Interviewer: How does a nanobody grip a surface where greasy and aromatic side chains lie among charged ones?

Designer: That is the problem on Gp8 protein from Bacillus: covering nonpolar surface without leaving buried charges unpaired. All structures and binding effects here are predictions from modelled interfaces, not measurements.

Interviewer: The target is MTQDELFEKYNTKLVQHLETFFDGAKVYQDVVQEDESKISTIAHVVFETGGFENLGSINYKQEVTVYYFSENREDLDVLQLKFMNSIKKTGHVCKKTHKDKMQKGNTEFFVDVITFELTRNITNVC

The starting nanobody is QVQLQESGGGLVQAGGSLRLSCTTSGFHSSKKAMSWFRQAPGEEREFVGEITVAMDLIRYADSVKGRFTISRDNAKNTFYLQMNSLKTEDTAVYYCARGLRIISYLPRHSDYDPWGQGTQVTVSS

Numbering is sequential along each chain. What does L57I+R101Y do?

Designer: It is computed to be strongly unfavorable. In CDR2, L57 lies against target F69, M102, K104 and V111, and isoleucine loses K104. Position 101, in CDR3, only grazes the target either way. Branching nearer the backbone may fit poorly at 57, though neither substitution is isolated.

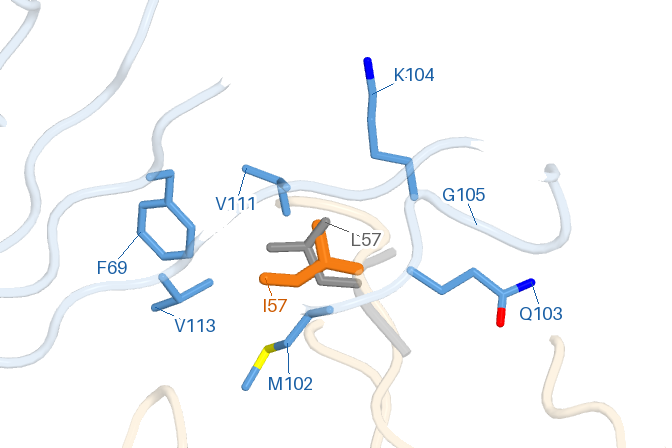
L57I near target F69, M102 and K104, with the old side chain gray, the new orange and target residues blue. Here and below, any dashes link polar atoms that lie close in one sampled model; the description keeps to bonds found in a majority of the models.

Interviewer: And I58Y+I102V?

Designer: Predicted binding is about unchanged. Binder 58 hydrogen-bonds to target Q103 through its backbone, which tyrosine preserves. In CDR3, valine trades target V46 for V31. Binder R101 gains a salt bridge to target E117, while framework bonds to target N106 disappear.

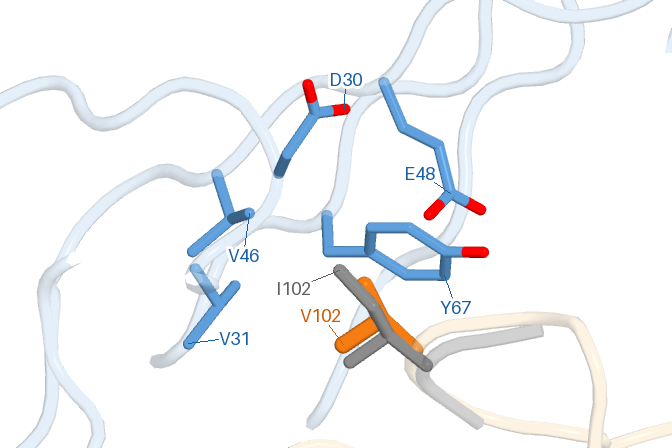
I102V beside target V31, V46, E48 and Y67.

Interviewer: What about L57T+I58L?

Designer: This is expected to be a weaker binder. L58 keeps the backbone bond, but the smaller, polar T57 loses target F69 and K104. New contacts elsewhere apparently cannot repay that packing.

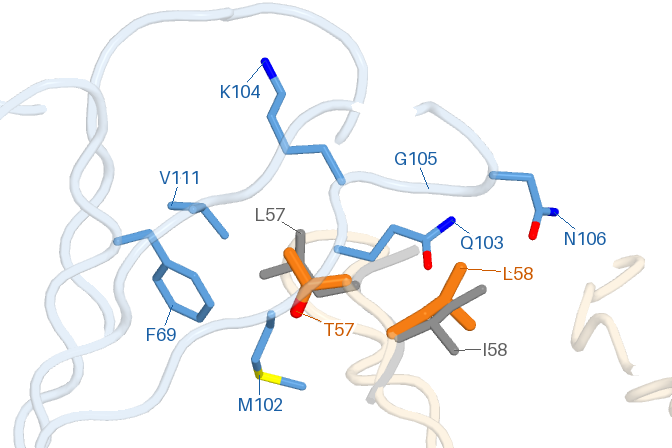
L57T+I58L with target F69, M102, Q103 and K104.

Interviewer: How does M55L, in CDR2, fare?

Designer: It is computed to be neutral. Leucine keeps target F69 but gives up V32 and H44. A new salt bridge from binder R59 to target D100 may compensate.

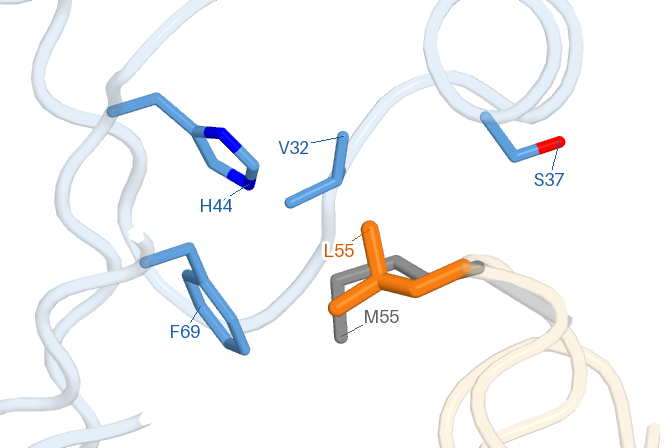
M55L near target V32, H44 and F69.

Interviewer: And T52G+Y105T?

Designer: The pair is computed to be unfavorable. Glycine removes a light touch on target M102 and may loosen CDR2. In CDR3, threonine keeps target T115 and adds H98, so contacts alone do not explain the decline.

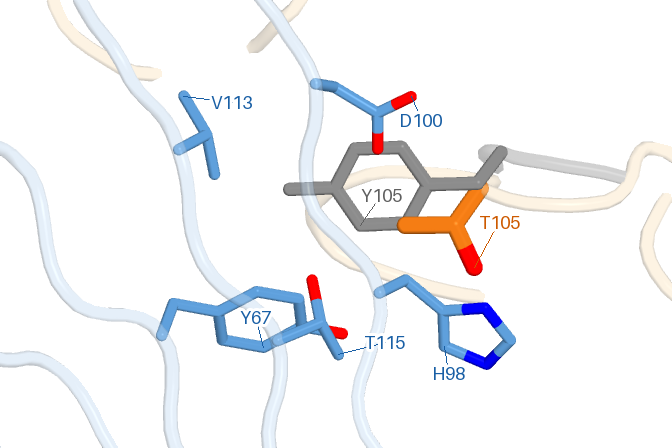
Y105T beside target H98 and T115.

Interviewer: What comes of I102P+L106Y in CDR3?

Designer: A weaker binder is expected. Y106 reaches target H98, where leucine has no lasting contact, but P102 loses target V46. Proline also restricts the backbone and lacks an amide hydrogen, either of which could matter here.

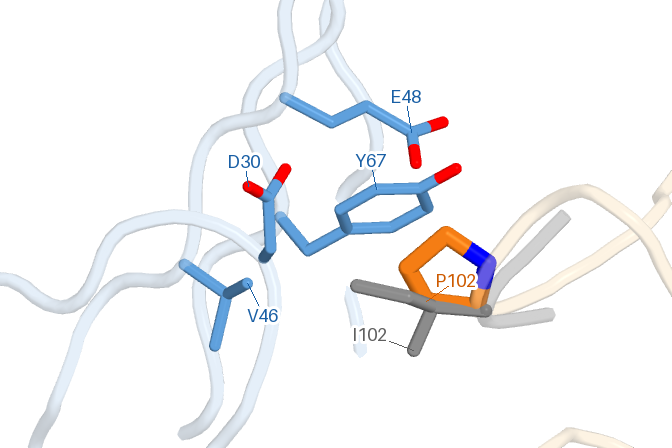
I102P with target V46, E48 and Y67.

Interviewer: And S30K+R101K?

Designer: Little change is predicted. Position 30, in CDR1, loses a faint contact with target E34. K101 stays positive and, like arginine, only brushes target E48, T65 and Y67.

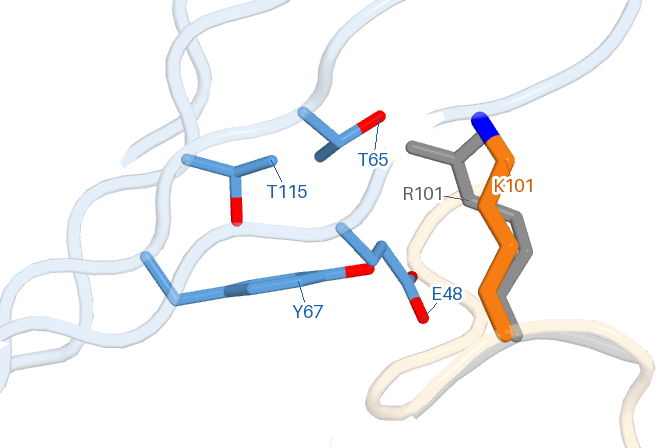
R101K near target E48, T65 and Y67.

Interviewer: What does L57K+R59Y give?

Designer: It is expected to be a far weaker binder. It replaces a well-packed leucine and a CDR2 arginine that skims target M102. The variant cannot be placed reliably on the target, so its contacts are unknown.

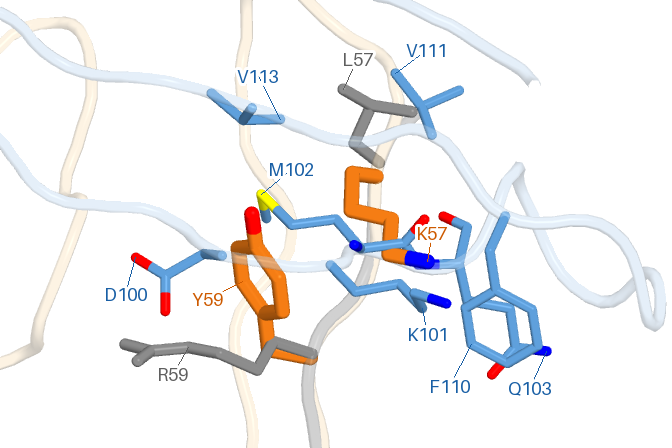
L57K+R59Y laid onto the earlier design's pose, near target D100, M102 and V111.

Interviewer: And L57K alone?

Designer: That is computed to be unfavorable, though less severely. Lysine touches the same target residues as leucine, so the cost plausibly comes from putting a charge among nonpolar groups and beside target K104.

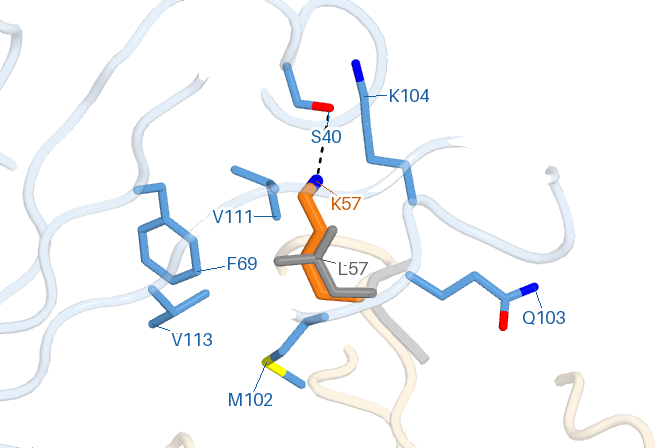
L57K among target F69, M102, K104 and V111.

Interviewer: How about K31Y+R101Y?

Designer: Predicted binding holds level. Position 31, in CDR1, lets go of target V31, binder I103 loses target F69, and Y101 remains peripheral. Tolerance of R101Y here points to L57I as the likelier problem in the first trial.

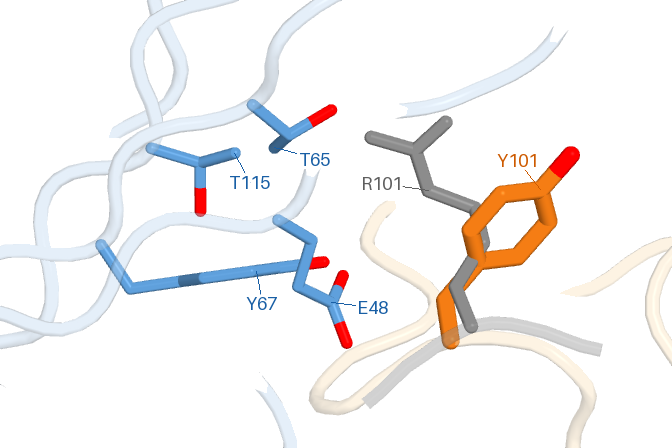
R101Y beside target E48, T65 and Y67.

Interviewer: Still on the starting design, what does Y105P do?

Designer: It is computed to be favorable and becomes the running best. Proline keeps target T115 and adds H98. Binder R59 and R101 form salt bridges with target D100 and E117, and binder I103 gains a backbone hydrogen bond to target Y67, although the framework bonds to target N106 go. The ring may hold CDR3 in a suitable shape.

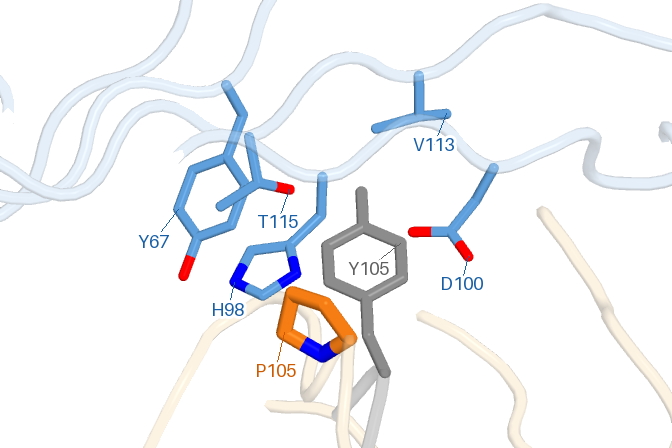
Y105P with target Y67, H98 and T115.

Interviewer: With P105 carried forward, what about V53I+D56S?

Designer: These CDR2 substitutions are computed to be neutral. Isoleucine drops a marginal contact with target E36. Serine keeps the bond to target G105, which joins backbones and needs no carboxylate.

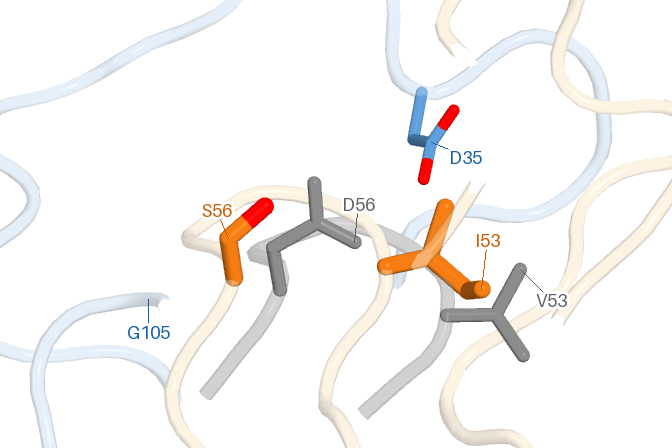
V53I+D56S near target D35 and G105.

Interviewer: And M55L on this background?

Designer: Again, no real change is predicted. Methionine here rests on target F69, and leucine adds I39 without evident benefit. M55 stays.

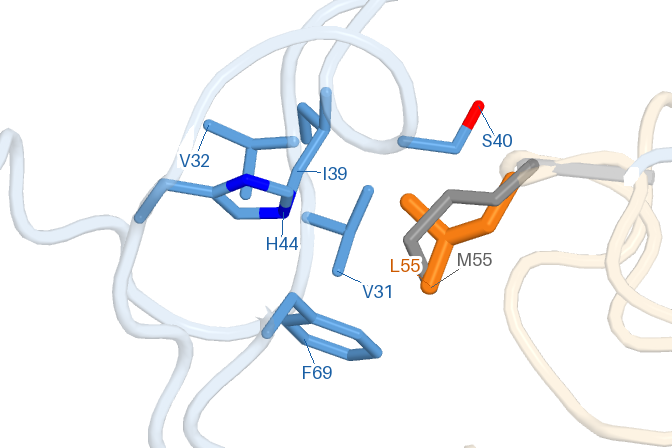
M55L beside target I39, H44 and F69.

Interviewer: What happens with R59K+I102L?

Designer: A stronger binder is expected, and both substitutions join the running best. Lysine preserves arginine's salt bridge to target D100 and contact with M102. L102 keeps target V46, Y67 and a backbone bond to E48, while shifting its packing from E48 to F69. An aromatic neighbor should suit leucine better than an acidic one, but either substitution could contribute.

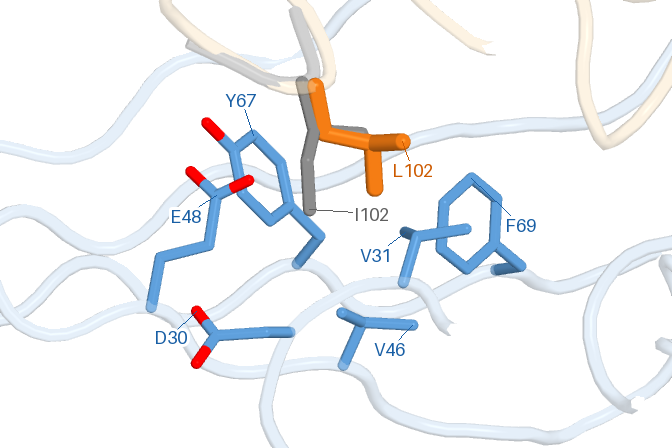
I102L among target V46, E48, Y67 and F69.

Interviewer: And K31I+M55L on top of those?

Designer: The pair is computed to be favorable and is carried forward. K31 has no stable contact in this background, whereas I31 bonds backbone to backbone with target Q33. Binder S29 does likewise with target E34, and binder K32 gains a salt bridge to target D30 and packing on V32. Position 55 touches target I39 and F69 either way. That suggests better seating of CDR1, though K31I is never tried alone.

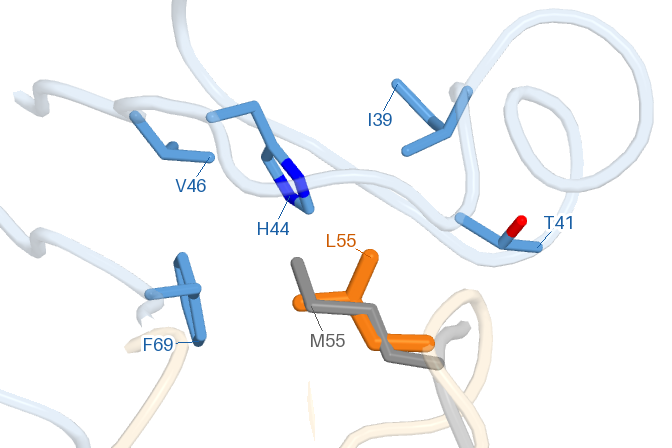
M55L with target I39, V46 and F69.

Interviewer: What about K32F+T52I?

Designer: It is expected to be a weaker binder. Phenylalanine lies against target V31 and V32 but cannot replace lysine's salt bridges to D30 and E48. The neighboring CDR1 backbone bonds vanish too, and these losses probably outweigh the closer contact of binder I52 with target M102.

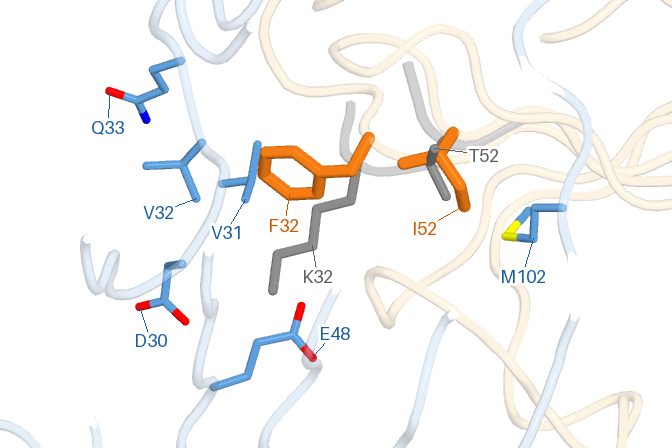
K32F+T52I near target D30, V32, E48 and M102.

Interviewer: Which design ranks highest overall?

Designer: The one carrying K31I+M55L+R59K+I102L+Y105P, expected to be a far stronger binder than the start. Its sequence is QVQLQESGGGLVQAGGSLRLSCTTSGFHSSIKAMSWFRQAPGEEREFVGEITVALDLIKYADSVKGRFTISRDNAKNTFYLQMNSLKTEDTAVYYCARGLRLISPLPRHSDYDPWGQGTQVTVSS

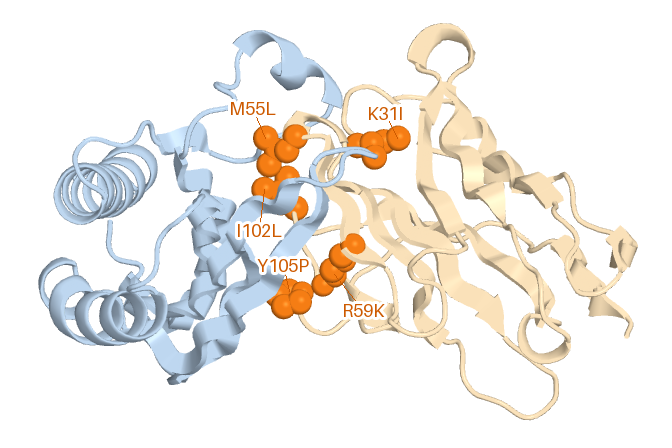
The whole final complex, target pale blue and binder pale orange, with side chains that differ from the start as orange spheres.

Interviewer: So what does this target want from a binder?

Designer: The predictions favor nonpolar side chains at binder 55, 57, 102 and 103, gathered around target F69, with leucine at 57 beating every alternative tried. They also favor proline at binder 105, against target H98 and T115.

Around that core, the preferred design has positive residues at 32, 59 and 101 near the target's acidic groups, although 101 can tolerate change. Backbone hydrogen bonds tie binder 29 and 31 to target Q33 and E34, and binder 56 and 58 to target G105 and Q103, with some side-chain freedom at 56 and 58.

The predictions argue against lysine at binder 57. Judging from paired substitutions only, they also disfavor isoleucine or threonine there, proline at 102, and replacing the charge of K32 with an aromatic ring.